# Antibody mutations against the acetolactate synthase small subunit

The target is the bacterial acetolactate synthase small subunit: MQHTISVLTEDHPGVLSRLAGLVARRGYNVSSLSVGKTDCKGFSRFTLVVEGDDEAVGQIVKQLEKLVETVEVKKLSNSPFVERWMTLVKVKAPLEIRPLVLQTAEVFRSRVVDVGEEALVFESTGDRGKVQAFLEAVRPFGVLEVASSGAVAMGRGGFAESHPDHGHKVPEYITTHGRK

The starting antibody Fv, with heavy chain (HC) and light chain (LC) each numbered sequentially: VH: EVQLQESGPSLVKPSQTLSLTCSVTGDTDTDPYWSWIRKFPGNKLEYMGYIDEDGDTDYHPSLKSRISITRDTSKNQYYLQLNSVTTEDTATYYCASTLLFVWGAGTTVTVSS VL: DIVLTQSPATLSVTPGDSVSLSCRASQSISKLFHWYQQKSHESPRLLIKYVKRLMSGIPSRFSGSGSGTDFTLSINSVETEDFGMYFCQQAFTNLQTFGGGTKLEIK

All structures, and all verdicts on whether binding rises, falls or holds steady, are computed rather than measured.

## 1. HC P32N

HC Pro32, in CDR-H1, only grazes target Gly42. Predicted affinity is essentially unchanged with asparagine, so the starting design remains the running best. HC Asn32 brushes target Asp11, while HC Thr30 moves from target Pro13 to His12. Position 32 seems too peripheral to contribute much.

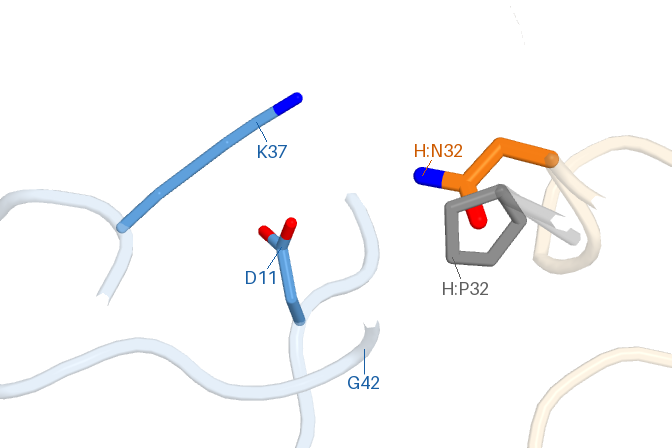
HC P32N near target Asp11, Lys37 and Gly42, with the old side chain gray, the new one orange and target residues blue. Throughout, dashed lines are the polar contacts of just the one model drawn; the text counts only contacts that most of the models share.

## 2. HC T30S

HC Thr30, also in CDR-H1, rests against target Pro13. The mutation is predicted to be harmless but offers no gain and is not kept. Serine, a methyl group smaller, only skims target His12 and Pro13, suggesting that the threonine's packing is worth little.

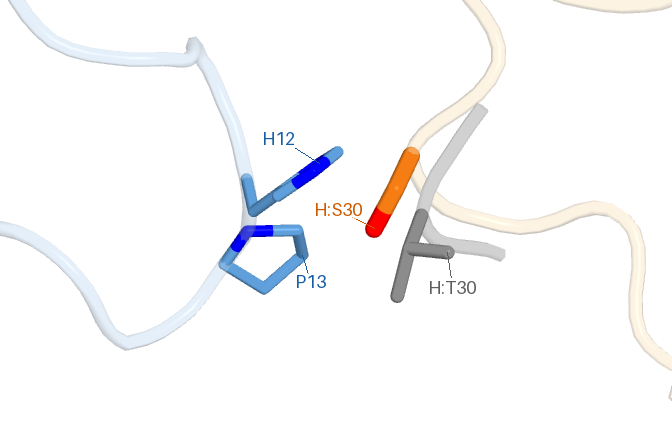
HC T30S beside target His12 and Pro13.

## 3. LC K49N and LC N94Q

LC Lys49, a framework residue bordering CDR-L2, forms a salt bridge with target Glu10 and hydrogen-bonds to the Val68 backbone. LC Asn94, in CDR-L3, lies against target Lys41 and bonds to its backbone. This variant is a far poorer predicted binder and is dropped. It has no reliable docked position. Losing the lysine's charge or lengthening the amide could each be responsible.

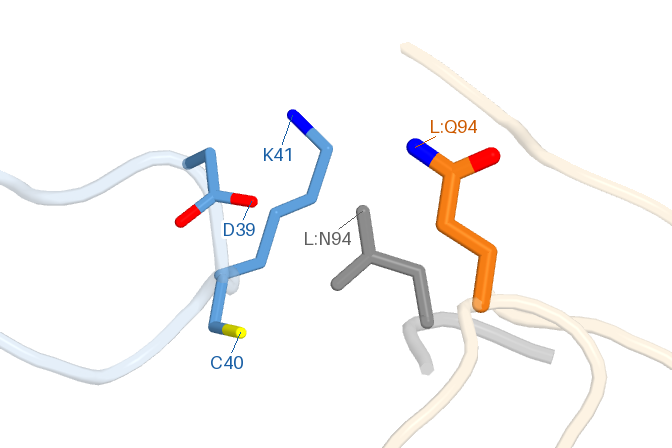
LC N94Q laid onto the earlier pose, with target Asp39, Cys40 and Lys41.

## 4. HC Y33H and HC L99I

HC Tyr33, in CDR-H1, contacts target Lys41, and HC Leu99, in CDR-H3, sits against target Glu10 and Phe43. Together the mutations are predicted to destabilize the complex severely, and neither is kept. The binder's placement becomes uncertain. The smaller ring or isoleucine's branching near the backbone may fit badly, but their effects cannot be separated.

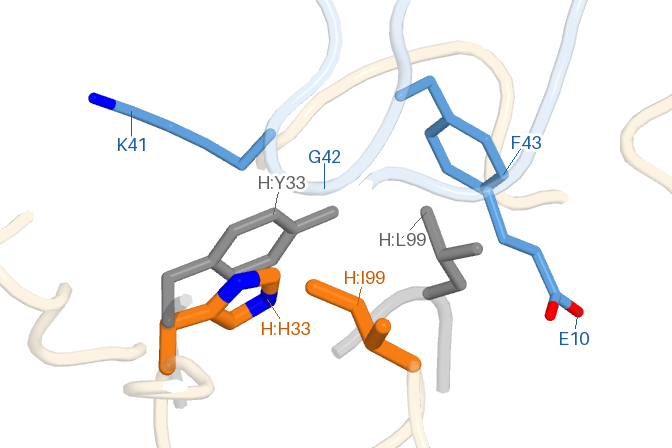
HC Y33H and L99I near target Glu10, Lys41, Gly42 and Phe43.

## 5. LC R53K

LC Arg53, in CDR-L2, hydrogen-bonds to the backbone of target Glu65, Leu67, Val68 and Thr70, where a helix gives way to a loop. Predicted affinity increases, and this variant becomes the running best. Lysine keeps these bonds except the one to Val68, the pose shifts, and LC Leu32 gains contact with target Val71. A compact ammonium group may nestle among backbone carbonyls more easily than arginine's broad tip.

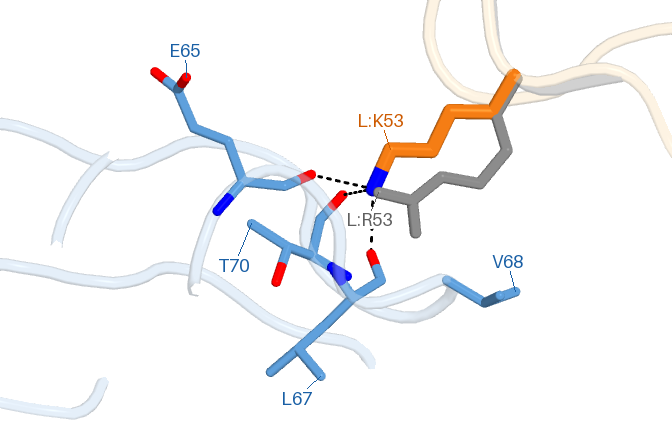
LC R53K with target Glu65, Leu67, Val68 and Thr70, the old binder laid onto the new pose.

## 6. HC Y50W

HC Tyr50, in CDR-H2, leans on target Lys41. Tryptophan is predicted to be harmful, so tyrosine stays. The larger ring still meets Lys41, but the pose moves: LC Asn94 loses its hold on that lysine, and HC Glu53 loses a salt bridge with target Lys37. The extra bulk probably displaces useful neighbors.

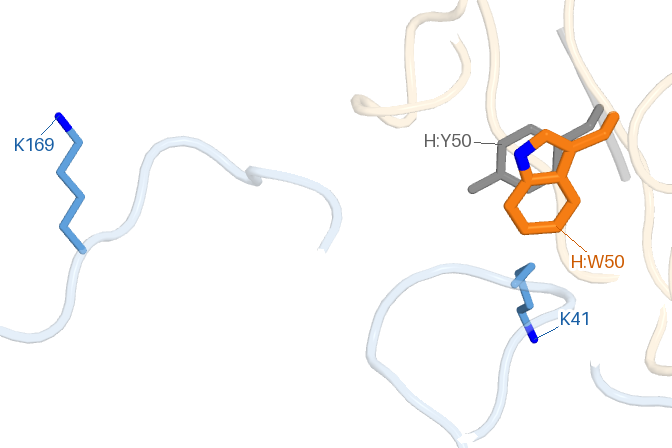
HC Y50W with target Lys41 and Lys169.

## 7. LC Y50M

LC Tyr50, in CDR-L2, hydrogen-bonds to target Glu10 and packs against Glu10, Phe43 and Val71. Predicted affinity decreases sharply, and the variant is discarded. No dependable arrangement of the complex emerges. Flexible methionine likely replaces neither the flat ring covering this hydrophobic patch nor the hydroxyl serving the glutamate.

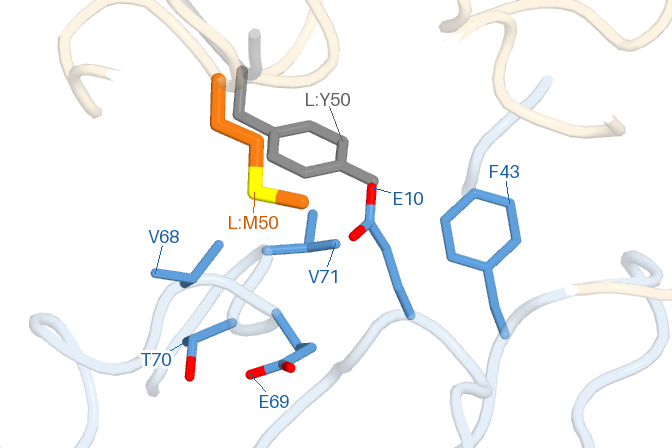
LC Y50M among target Glu10, Phe43 and Val68 through Val71.

## 8. LC N94L

LC Asn94, which touches target Lys41 and bonds to its backbone, now changes alone. The variant is a poorer predicted binder and is set aside. In a shifted pose, leucine meets target His166 instead, and LC Phe92 reaches Pro164. Leucine's side chain cannot hydrogen-bond, and the new packing apparently fails to compensate.

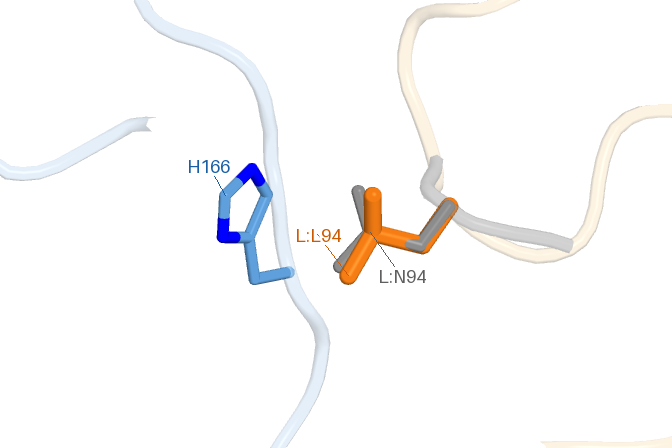
LC N94L beside target His166, the old binder laid onto the new pose.

## 9. HC T30N and LC A91L

HC Thr30 contacts target Pro13, while LC Ala91, in CDR-L3, scarcely reaches target Phe43. The pair is predicted to stabilize the complex, and both mutations join LC R53K in the running best. HC Asn30 rests on target His12, and LC Leu91 packs against Phe43. As the pose adjusts, HC Phe101 meets target Glu10, and LC Ser7 and Pro8 regain target Tyr173. Filling space beside Phe43 is a plausible benefit, but neither mutation can be credited alone.

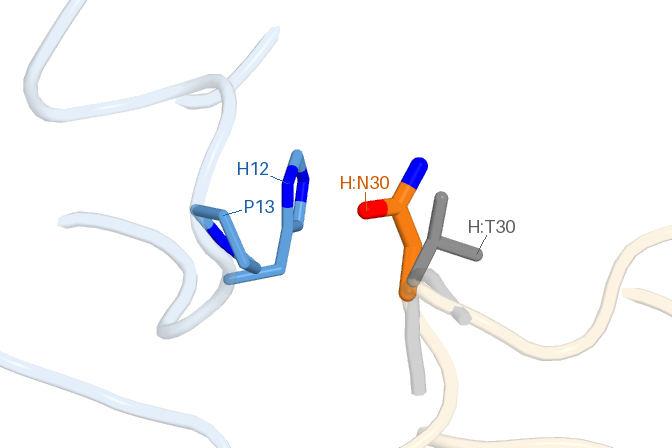
HC T30N with target His12 and Pro13, the old binder laid onto the new pose.

## 10. LC S30Y

LC Ser30, in CDR-L1, hydrogen-bonds to target Glu72. Tyrosine is predicted to be very harmful and is not carried forward. It keeps a bond to Glu72 and adds packing there, while LC Lys53 gains contact with target Val68. However, the pose shifts, and LC Ser7, Pro8 and Leu11 all lose target Tyr173. The large ring seems to buy local contact at the expense of the framework's grip on the target's C-terminal tail.

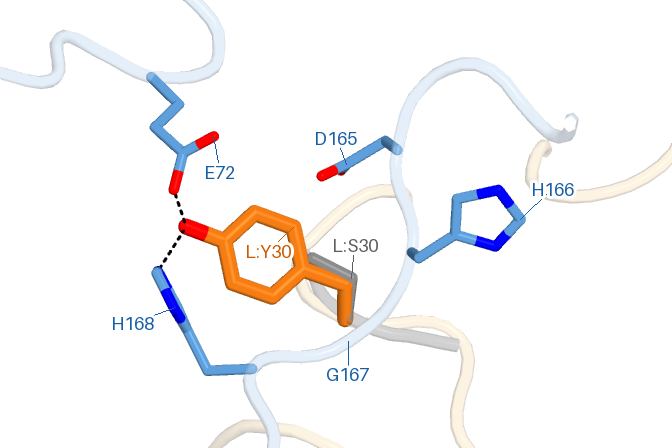
LC S30Y with target Glu72 and Asp165 through His168, the old binder laid onto the new pose.

## 11. HC Y33L

HC Tyr33 lies along target Lys41. Predicted affinity holds about level with leucine, and the running best keeps tyrosine. Leucine also packs on Lys41, while HC Leu99 gains target Gly42 and HC Phe101 loses target Glu10. Nonpolar contact with the lysine appears sufficient, with no need for an aromatic ring.

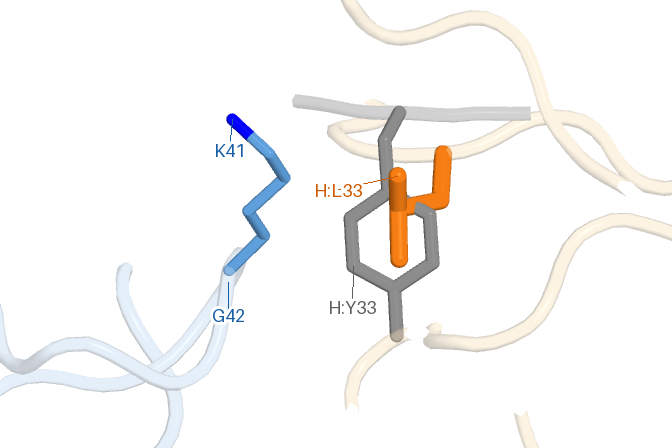
HC Y33L next to target Lys41 and Gly42.

## 12. HC N30L and LC N94A

HC Asn30 touches target His12. LC Asn94 by now bonds to the backbone of target Asp39 and Lys41 and packs against Cys40 and Lys41. Predicted affinity decreases steeply, so both asparagines stay. HC Leu30 moves to target Pro13, and LC Ala94 makes no lasting contact. LC bonds to target Ser162 and Tyr173 also disappear. Variant 8 makes the loss of Asn94 the likelier cause, though HC N30L may contribute.

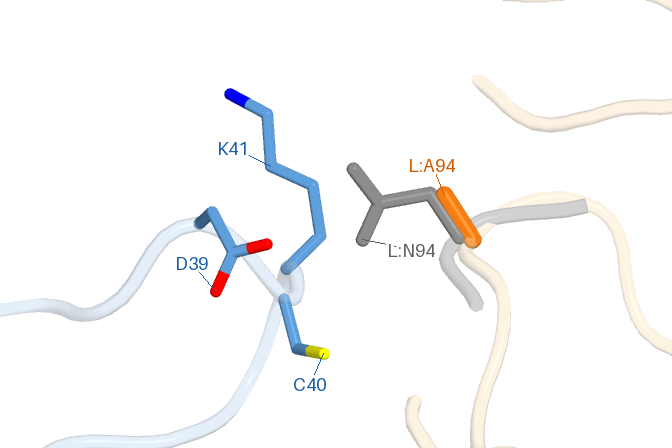
LC N94A facing target Asp39, Cys40 and Lys41.

## 13. HC L99H

HC Leu99 packs against target Glu10 and Phe43. The histidine variant is a better predicted binder and takes over as the running best. HC His99 gives up Glu10 but keeps Phe43, settles against target Gly42 and hydrogen-bonds to its backbone. A flat, polar ring probably suits this spot, where a glycine leaves the backbone accessible beside an aromatic residue.

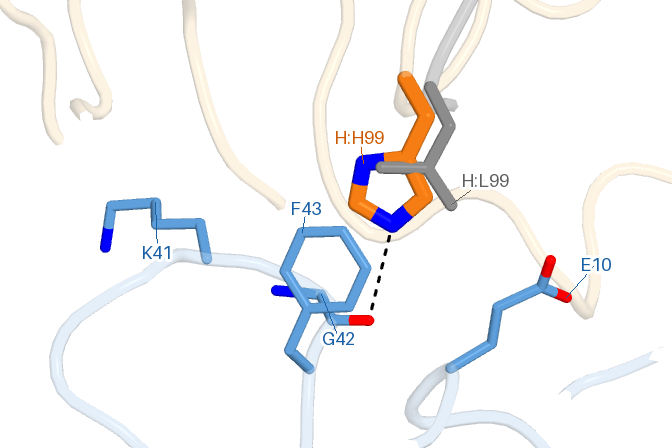
HC L99H with target Glu10, Lys41, Gly42 and Phe43.

## 14. LC K53I

LC Lys53 bonds to the backbone of target Glu65, Leu67 and Thr70. Isoleucine is predicted to destabilize the complex, and lysine is retained. LC Ile53 only brushes target Val68 and Thr70, and LC Lys49 no longer packs against Val68. The site appears to need a long hydrogen-bond donor, which arginine and lysine both provide.

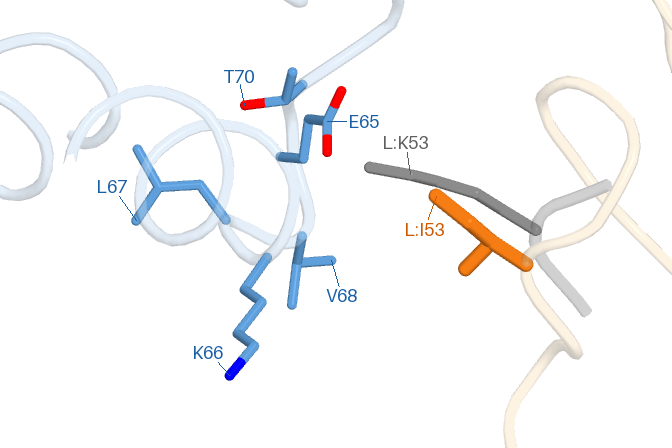
LC K53I near target Glu65 through Val68 and Thr70.

## 15. HC P32N

HC Pro32 still barely reaches target Gly42 when this mutation is tried in the updated background. It is again predicted to be harmless, without benefit, and proline stays. This time HC Asn32 hydrogen-bonds to the backbone of target Asp11. The contacts do not explain why that bond brings no gain.

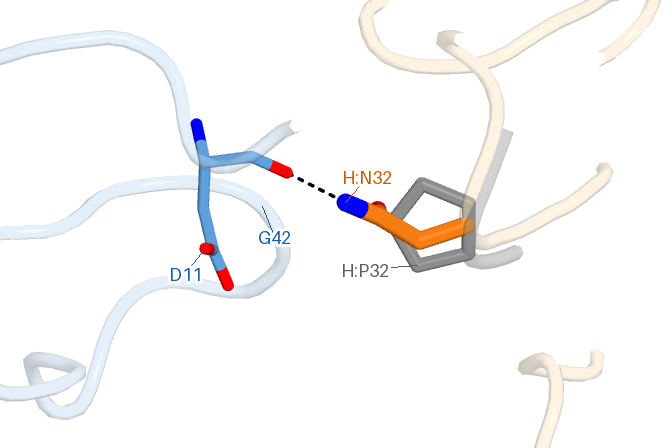
HC P32N with target Asp11 and Gly42.

## What this target wants from a binder

The best design overall carries HC T30N and L99H with LC R53K and A91L: VH: EVQLQESGPSLVKPSQTLSLTCSVTGDTDNDPYWSWIRKFPGNKLEYMGYIDEDGDTDYHPSLKSRISITRDTSKNQYYLQLNSVTTEDTATYYCASTHLFVWGAGTTVTVSS VL: DIVLTQSPATLSVTPGDSVSLSCRASQSISKLFHWYQQKSHESPRLLIKYVKKLMSGIPSRFSGSGSGTDFTLSINSVETEDFGMYFCQQLFTNLQTFGGGTKLEIK

It is a far better predicted binder than the starting design, although its modelled interface is only moderately confident.

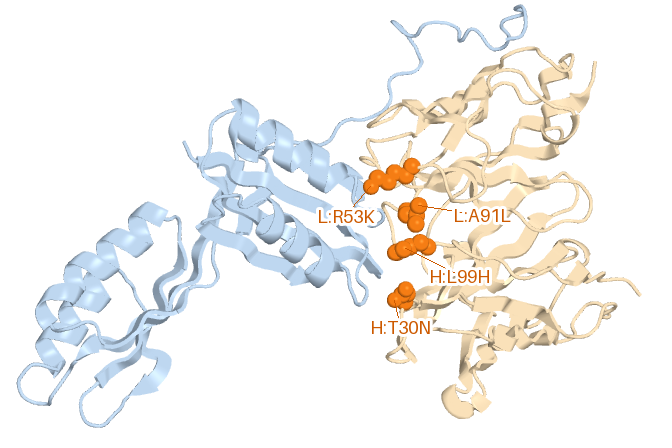
The final complex, with the target pale blue, the binder pale orange and side chains that differ from the start as orange spheres.

The predictions favor a mix of packing and hydrogen bonding around target Glu10, Gly42, Phe43 and Val71. Tyrosine at LC 50 and histidine at HC 99 supply both, with LC Leu32 adding hydrophobic contact and LC Lys49 pairing with Glu10. LC Leu91 and HC Asn30 are supported only as a pair.

Exposed target backbone calls for donors of the right reach: lysine at LC 53 for the Glu65 to Thr70 stretch, and asparagine at LC 94 for the Asp39 to Lys41 loop. Target Lys41 also takes a salt bridge from HC Asp52 and packing from HC Tyr50 and from tyrosine or leucine at HC 33. The target's tail, especially Tyr173 to Thr175, lies along the LC framework, a contact that appears worth preserving.

The predictions argue against nonpolar replacements at LC 50, 53 and 94, and against added bulk such as tryptophan at HC 50 or tyrosine at LC 30. HC 32 accepts asparagine with no predicted gain, a reminder that a new contact need not improve the whole complex.